The target was deoxyribose-phosphate aldolase from Enterococcus.

Target sequence: MENKASIRVRLLDHQMSDDLLKETVYRLVAGGATEIVVLPTQIARVKYLLADSAIQIGSVIDFPLGASTVEKKVFEAAHAYQAGAGFLEVCVNLADIFEHPVRVKELRESLFSLALSNGKLSFYLDTRQVKELTLVKFERAMKPLGWTLLSLGEDLPYREALRLAEIFKSDTATKLALTINVHQITSQEKQKLVANGITRIAISHLNFS

Starting sequence of the 72-residue minibinder: SPAARRRARARRLSALRILVYSLYRQLAAGGGDPEAERRNKAAFDGHLAANPELRRVYERLERREPRDDDED

Computed backbone of the complex, before any changes:
Amino acid sequence: MENKASIRVRLLDHQMSDDLLKETVYRLVAGGATEIVVLPTQIARVKYLLADSAIQIGSVIDFPLGASTVEKKVFEAAHAYQAGAGFLEVCVNLADIFEHPVRVKELRESLFSLALSNGKLSFYLDTRQVKELTLVKFERAMKPLGWTLLSLGEDLPYREALRLAEIFKSDTATKLALTINVHQITSQEKQKLVANGITRIAISHLNFS
Amino acid sequence: SPAARRRARARRLSALRILVYSLYRQLAAGGGDPEAERRNKAAFDGHLAANPELRRVYERLERREPRDDDED
């Protein structure tokens, strides 16, 4: 069960004008959002719009492809923290995780060094085109890295979100802290996901009233 | 009832999927040791050979076929 009123909203529309961004941020605040995830170029303006608010601002890094070099991801992350993000979702792709684990470990070490004095750090993976058994491999690859805060999927229907919860719940050896990014779900469906070990549910600004 | 039968089948298929996830994790646990990898592979194949329904679930997951929770 979700035991607090945390409401995370994903505001990841890259074609949003400054005026529409402002209008949207205020709508999300009025609707009760407690965390807002934005694109890196929007962090400073959203921080300004939220100056007196307790709302936490997060950013995606190397989104959506996760295909940049380690150096570019670290640079982008450092800038996002400097601009005022309190948490990051860093995208890495599966080919790197499976075939270049030294590169992923190097990336993790650099990013965790930044995060020590700046904020929380999670790994983002868009699971929509990923086979279930590949997600099991992914879980196995991520655990030795100590990268246990994960953000999974994008705009997922409930059945897909539940499937992710079942996959990660079935591993009894290490508990991961999971954020699942959903399309829209009922309160009962949210309770079911939390009962299956999900830490946080995030929703797109388009589906947030 | 037909609805109760469908729900029971769905629960059974979910349990089989979870078992496949667990066995698949064990298959990958060899750590580069060839003897451990051979043992893990043999154990995995043995489970599939002993349980045709489990094997069908694994094959569906391996191929990324649309899941049919109403069929065995």

Every structure and effect described here came from a computer model's prediction and assessment of the interface, not from measurement.

## Mutant 1: position 28

Changing alanine 28 to leucine, in the binder's first helix, increased predicted affinity. The alanine's methyl group had only grazed the target's Arg140, whereas leucine reached far enough to rest against both Lys137 and Arg140. Although these target residues end in charges, their long hydrocarbon stems offer a surface for a nonpolar neighbor, and covering that surface probably helped.

Farther along the helix, the binder's Ser14 also gained a hydrogen bond to the target's Glu166. This mutant became the working design.

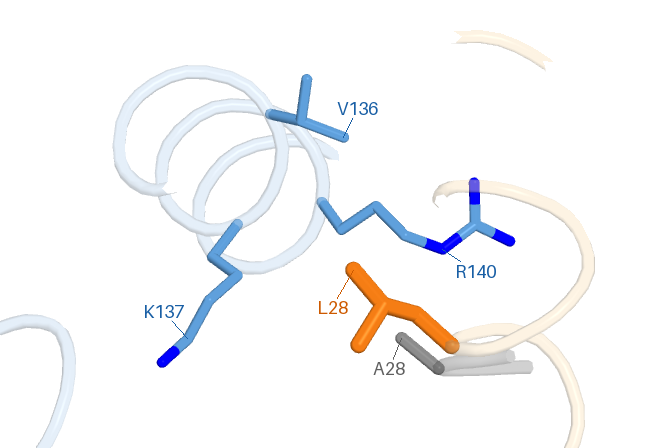
Alanine 28 to leucine beside the target's Val136, Lys137 and Arg140, with the old side chain in gray, the new one in orange and target residues in blue. Only one of the repeated predictions is pictured each time, with dashes for its possible hydrogen bonds; the text counts only contacts that most of the models share.

## Mutant 2: positions 25 and 29

Two substitutions in the first helix, arginine 25 to methionine and alanine 29 to arginine, sent computed binding sharply down. The binder's Arg25 had formed a salt bridge with the target's Glu139 and hydrogen bonds to Ser170 and the backbone of Ile167, while lying against Val136 and Asp171. Methionine preserved the packing but none of those polar bonds.

The new Arg29 only skimmed the target's Arg140 and Asp171, and the binder's Arg17 stopped leaning on the target's Arg163. Losing the polar tip at position 25 was the likeliest cause, although the two substitutions were not tested separately. Neither was kept.

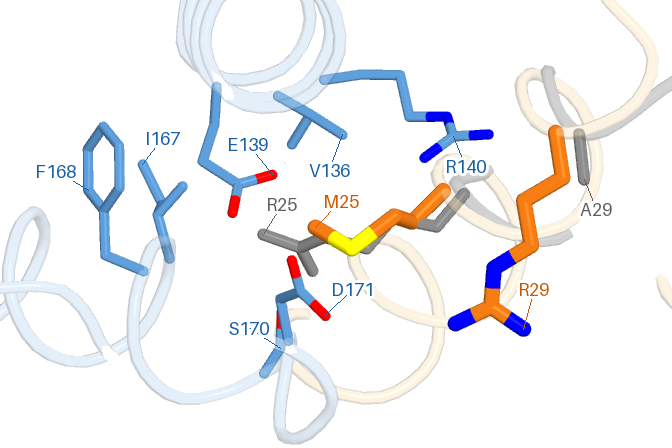
Arginine 25 to methionine and alanine 29 to arginine, with target residues including Val136, Glu139, Arg140, Ile167, Ser170 and Asp171.

## Mutant 3: position 70

In the loop that forms the binder's tail, aspartate 70 to alanine was predicted to be tolerated. Neither side chain held a consistent contact with the target, so removing the negative charge apparently cost the interface little. The working design retained its aspartate.

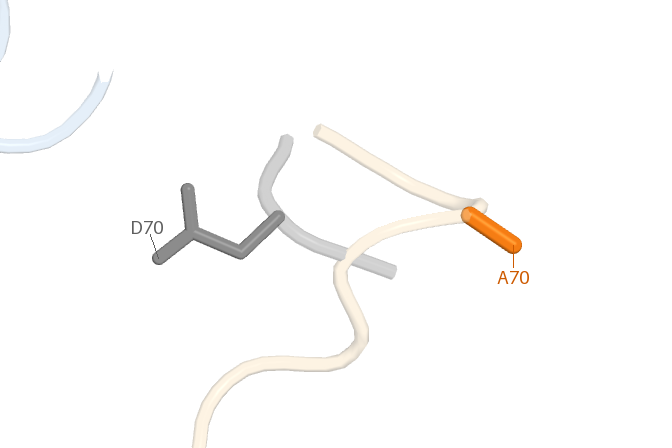
Aspartate 70 to alanine, with the old binder laid onto the new pose and no target residue near enough to draw.

## Mutant 4: position 21

Predicted affinity decreased on changing tyrosine 21 to methionine in the first helix. The tyrosine had combined a hydrogen bond to the target's Glu132 with packing against Val136, Glu166, Ile167 and Ser170. Methionine settled against Glu132, Leu133 and Ile167 instead, without the hydrogen bond.

Elsewhere, the binder's Ser14 lost its bond to the target's Glu166. The target's Glu132 also lost contact with the binder's Leu61, while gaining a salt bridge with the binder's Arg17. A broad ring with a hydroxyl seemed to suit this partly polar patch better than a flexible nonpolar chain, and Tyr21 stayed.

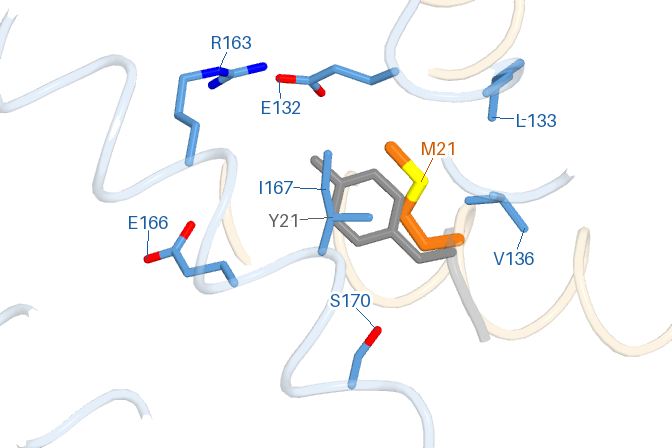
Tyrosine 21 to methionine among the target's Glu132, Leu133, Val136, Arg163, Glu166, Ile167 and Ser170.

## Mutant 5: position 67

The tail substitution arginine 67 to lysine left computed binding about where it had been. In the working design, Arg67 sat near the target's Arg163, putting two positive charges close together. Lysine carried the same charge and found no lasting contact with the target. Any relief from repulsion was apparently too small to matter, and the substitution was not carried forward.

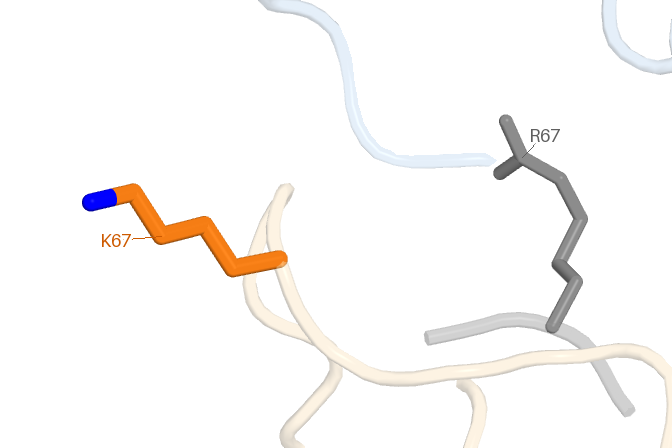
Arginine 67 to lysine, with the old binder superimposed on the new pose and no target residue close enough to show.

## Mutant 6: position 24

Back in the first helix, tyrosine 24 to arginine was predicted to be severely damaging. The tyrosine had lain across the target's Leu133, Val136 and Lys137, where two hydrophobic side chains and a lysine stem made a natural seat for an aromatic ring.

The mutant could not be placed reliably on the target, so its contacts were unknown. Plausibly, arginine covered the greasy surface poorly and brought an unwelcome positive charge toward Lys137. The working design kept Tyr24.

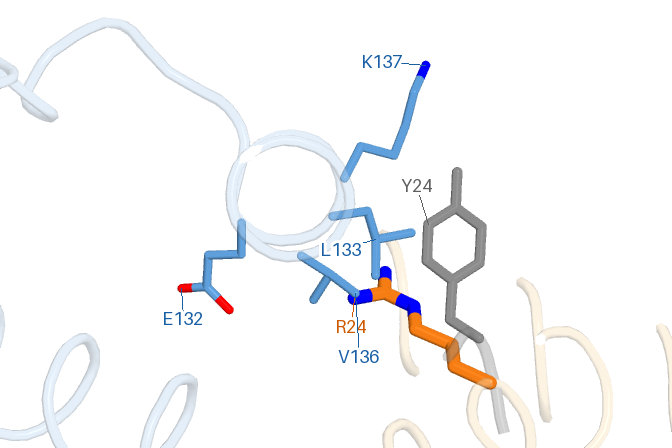
Tyrosine 24 to arginine, with the mutant laid onto the earlier design's pose beside the target's Glu132, Leu133, Val136 and Lys137.

## Mutant 7: positions 14 and 64

Serine 14 to arginine in the first helix came together with arginine 64 to glycine at the start of the tail, and computed binding went up. Where the serine had offered a hydrogen bond to the target's Glu166, the longer Arg14 lay against that glutamate and formed a salt bridge with it.

The binder's Arg64 had rested on the target's Lys131 and hydrogen-bonded to the backbone of Gln129, while glycine kept only a faint contact with Lys131. Down the tail, the binder's Asp70 gained a salt bridge with the target's Arg163. The new charge pairs may have supplied the benefit, or glycine may have let the tail settle more comfortably, but neither substitution could be credited alone. Both entered the working design.

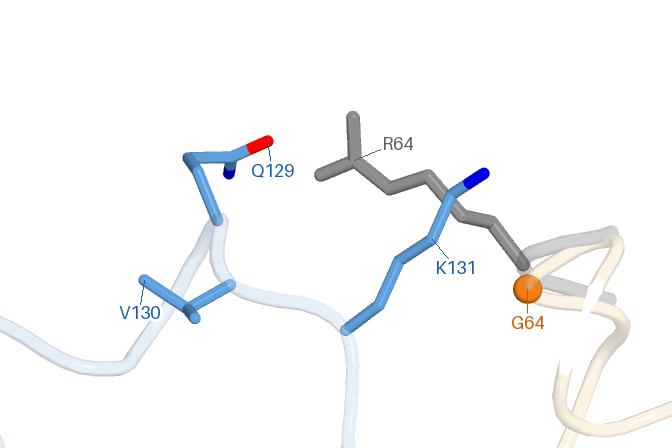
Arginine 64 to glycine next to the target's Gln129, Val130 and Lys131.

## Mutant 8: positions 25 and 69

Pairing arginine 25 to lysine in the first helix with aspartate 69 to glycine in the tail made little difference to predicted affinity. Lysine gave up the arginine's salt bridge to the target's Glu139 and its hydrogen bond to Ser170. It still bonded to the backbone of Ile167, added a bond to the backbone of Lys169, and lay against Val136 and the similarly charged Arg140.

In the tail, glycine lost the aspartate's salt bridge to the target's Arg163, and several contacts shifted along the binder's first helix. Set beside the methionine mutant, this suggested that a positive, hydrogen-bonding tip at position 25 mattered more than the particular link to Glu139, although both mutants carried a second substitution. The working design was unchanged.

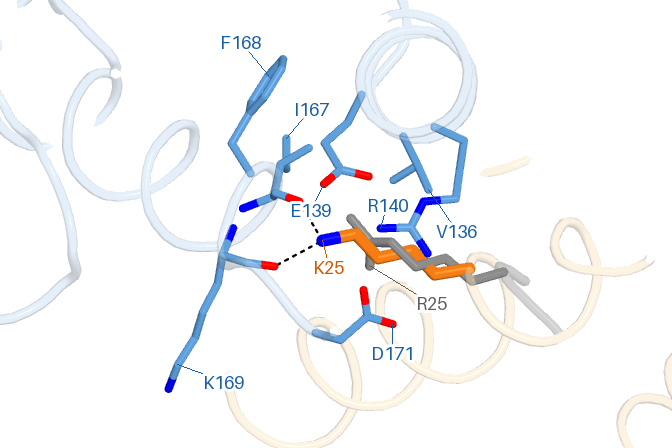
Arginine 25 to lysine, with target residues including Val136, Glu139, Arg140, Ile167 and Lys169.

## Mutant 9: position 67

Arginine 67 to lysine, now in a tail containing Gly64, was again predicted to be tolerated. In this setting Arg67 had formed salt bridges with the target's Glu132 and Glu160 while pressing against the positively charged Arg163. Lysine lost those bridges, rested on Glu132 and Arg163, and made a backbone hydrogen bond to Arg163.

The binder's Arg25 also came near the like charge of the target's Lys143. Either the gains and losses balanced, or the tail's salt bridges were worth less than they looked. The lysine was not adopted.

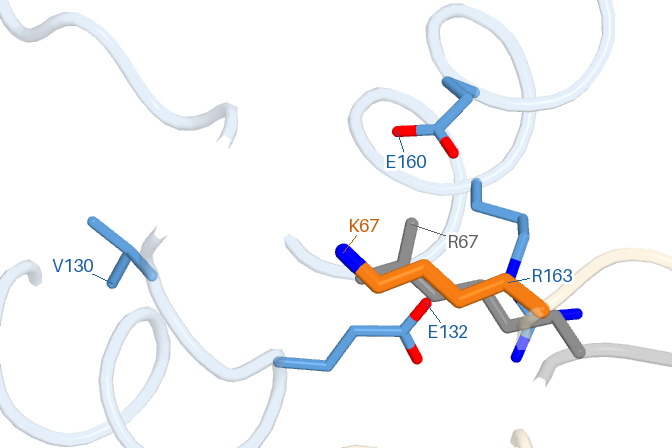
Arginine 67 to lysine near the target's Val130, Glu132, Glu160 and Arg163.

## Mutant 10: position 63

Computed binding held steady with arginine 63 to leucine, at the end of the binder's third helix. Both side chains merely brushed the target's Lys131. Such a marginal position probably explained why trading a charged residue for a hydrophobic one had so little effect. Arg63 remained in the working design.

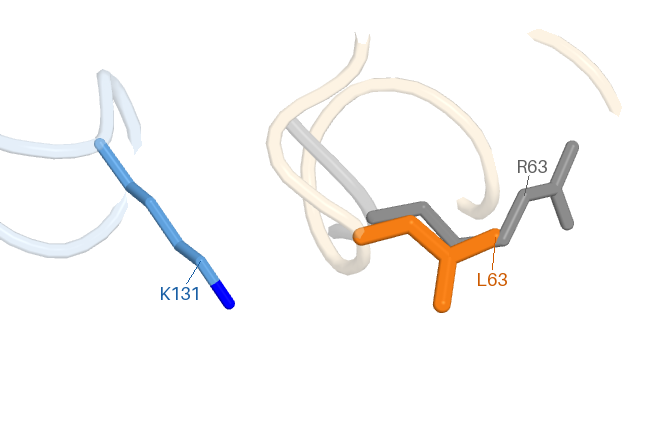
Arginine 63 to leucine beside the target's Lys131.

## Mutant 11: position 70

Changing aspartate 70 to tyrosine in the tail produced no clear shift in predicted affinity. The aspartate had leaned on the target's Arg159 and paired with the charge of Arg163, and tyrosine maintained only the contact with Arg159. Together with the earlier alanine mutant, this implied that the position was fairly indifferent to size and did not need its charge. The tyrosine was set aside.

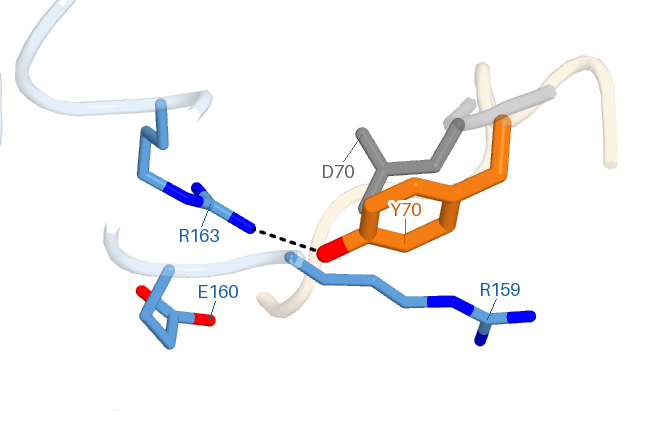
Aspartate 70 to tyrosine with the target's Arg159, Glu160 and Arg163.

## Mutant 12: position 69

The neighboring tail substitution, aspartate 69 to glutamine, was predicted to be roughly neutral. It exchanged a salt bridge with the target's Arg163 for a hydrogen bond to Arg159. The binder's Asp70 also lost its bridge to Arg163, but the binder's Glu71 took over that partner, and its Asp72 paired with Arg159.

With several acidic residues in a row, the tail seemed able to replace one charge pair with another. The working design kept Asp69.

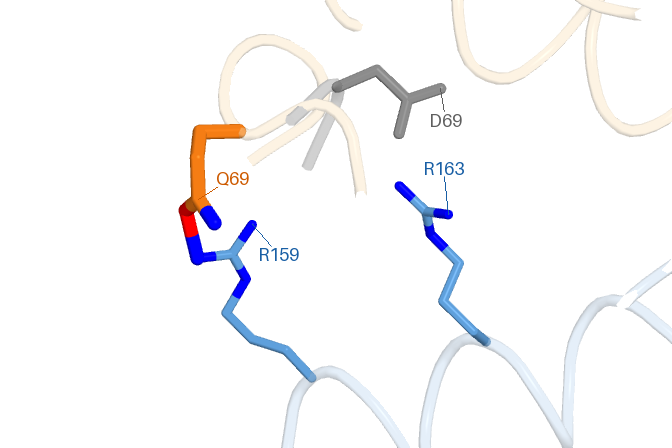
Aspartate 69 to glutamine alongside the target's Arg159 and Arg163.

## Mutant 13: position 67

Arginine 67 to valine, also in the tail, was predicted to be advantageous. Valine surrendered the salt bridges to the target's Glu132 and Glu160 and made just a backbone hydrogen bond to Arg163. In addition, the binder's Asp70 lost its bridge to Arg163, and the binder's Arg14 no longer packed against the target's Glu166, though their salt bridge survived.

One reading of a gain amid so many losses was that valine removed a positive charge from beside the target's Arg163. That would also fit the two lysine mutants, which retained the charge and brought no improvement, even when lysine made a backbone bond to Arg163 too. Val67 joined the working design.

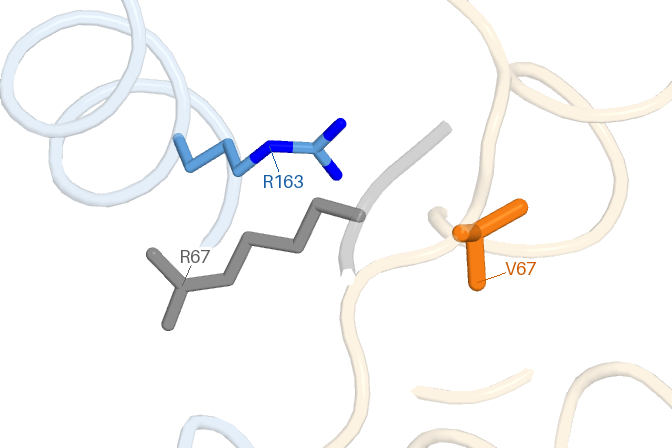
Arginine 67 to valine near the target's Arg163, with the old binder laid onto the new pose.

## Mutant 14: position 17

Predicted affinity decreased steeply with arginine 17 to isoleucine in the first helix. Arg17 had formed a salt bridge with the target's Glu166, despite sitting near the positive Arg163. No dependable binding pose emerged for the mutant, so the isoleucine's contacts could not be read.

Removing a positive residue near Arg163 was evidently not a general recipe. Here the bridge to Glu166 may have outweighed the repulsion, and isoleucine, which branches close to the backbone, may also have fitted the helix poorly. Arg17 was retained.

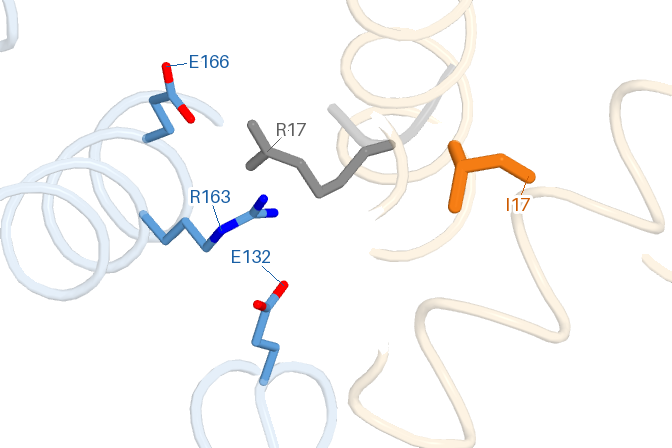
Arginine 17 to isoleucine, with the mutant placed on the earlier design's pose near the target's Glu132, Arg163 and Glu166.

## Mutant 15: positions 17 and 63

With arginine 17 to alanine in the first helix and arginine 63 to leucine in the third, computed binding went down. Alanine lost the salt bridge to the target's Glu166 and made no regular contact of its own, while Leu63 again only grazed the target's Lys131.

The binder's Tyr21 shifted from the target's Glu166 and Ser170 toward Val136, and the binder's Arg25 lost a salt bridge with the target's Asp171. Meanwhile, the target's Arg163 gained a bridge to the binder's Asp68 and a like-charged neighbor in the binder's Arg14.

Because Leu63 alone had been neutral in an earlier working design, losing Arg17 was the probable cause. The decline was smaller than with isoleucine, perhaps because alanine sits more easily in a helix. Neither substitution was kept.

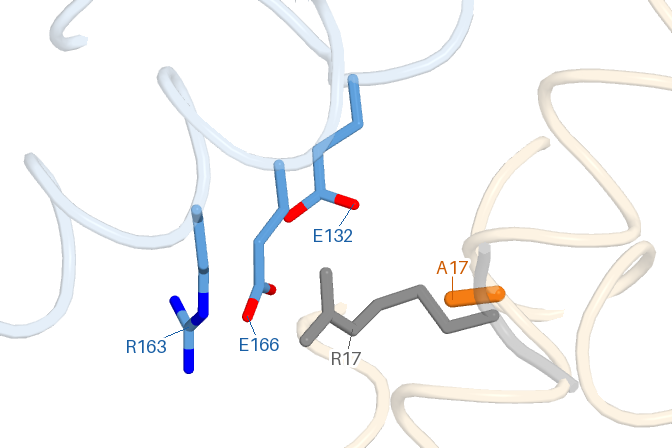
Arginine 17 to alanine with the target's Glu132, Arg163 and Glu166.

## The final design

Mutant 13 was the best design overall, with predicted affinity far above that of the start. It carried serine 14 to arginine, alanine 28 to leucine, arginine 64 to glycine and arginine 67 to valine, and its interface was modelled with confidence.

Final sequence: SPAARRRARARRLRALRILVYSLYRQLLAGGGDPEAERRNKAAFDGHLAANPELRRVYERLERGEPVDDDED

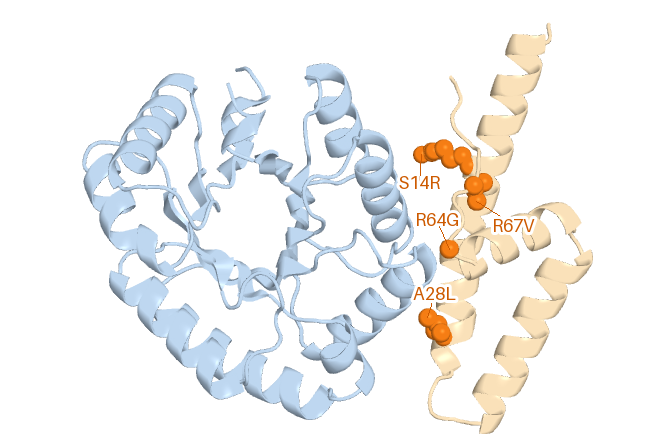
The whole final complex, with the target in pale blue, the binder in pale orange and the side chains that differ from the start as orange spheres.

## What the predictions favored

The binder's first helix carried the core of the modelled interface. The predictions favored arginines at positions 14 and 17 facing the target's Glu166, although Arg14 was only introduced together with Gly64. They preferred tyrosine at 21, to combine packing with a hydrogen bond to the target's Glu132, and at 24, to cover the target's Leu133, Val136 and Lys137. Position 25 appeared to need a positive hydrogen-bond donor, either arginine or lysine, and position 28 did better with a hydrophobic side chain long enough to reach the target's Lys137 and Arg140.

In the binder's third helix, Tyr58, Leu61 and Glu62 met the target's stretch from Lys131 to Leu133, but they were never varied. Positions 63, 69 and 70 accepted every substitution tried, and individual salt bridges from the tail seemed dispensable. At position 67, beside the target's Arg163, uncharged valine was favored over arginine or lysine.

Above all, the predictions argued against giving up the ring at position 21 or 24, or replacing the charged side chain at 17 or 25 with a nonpolar one.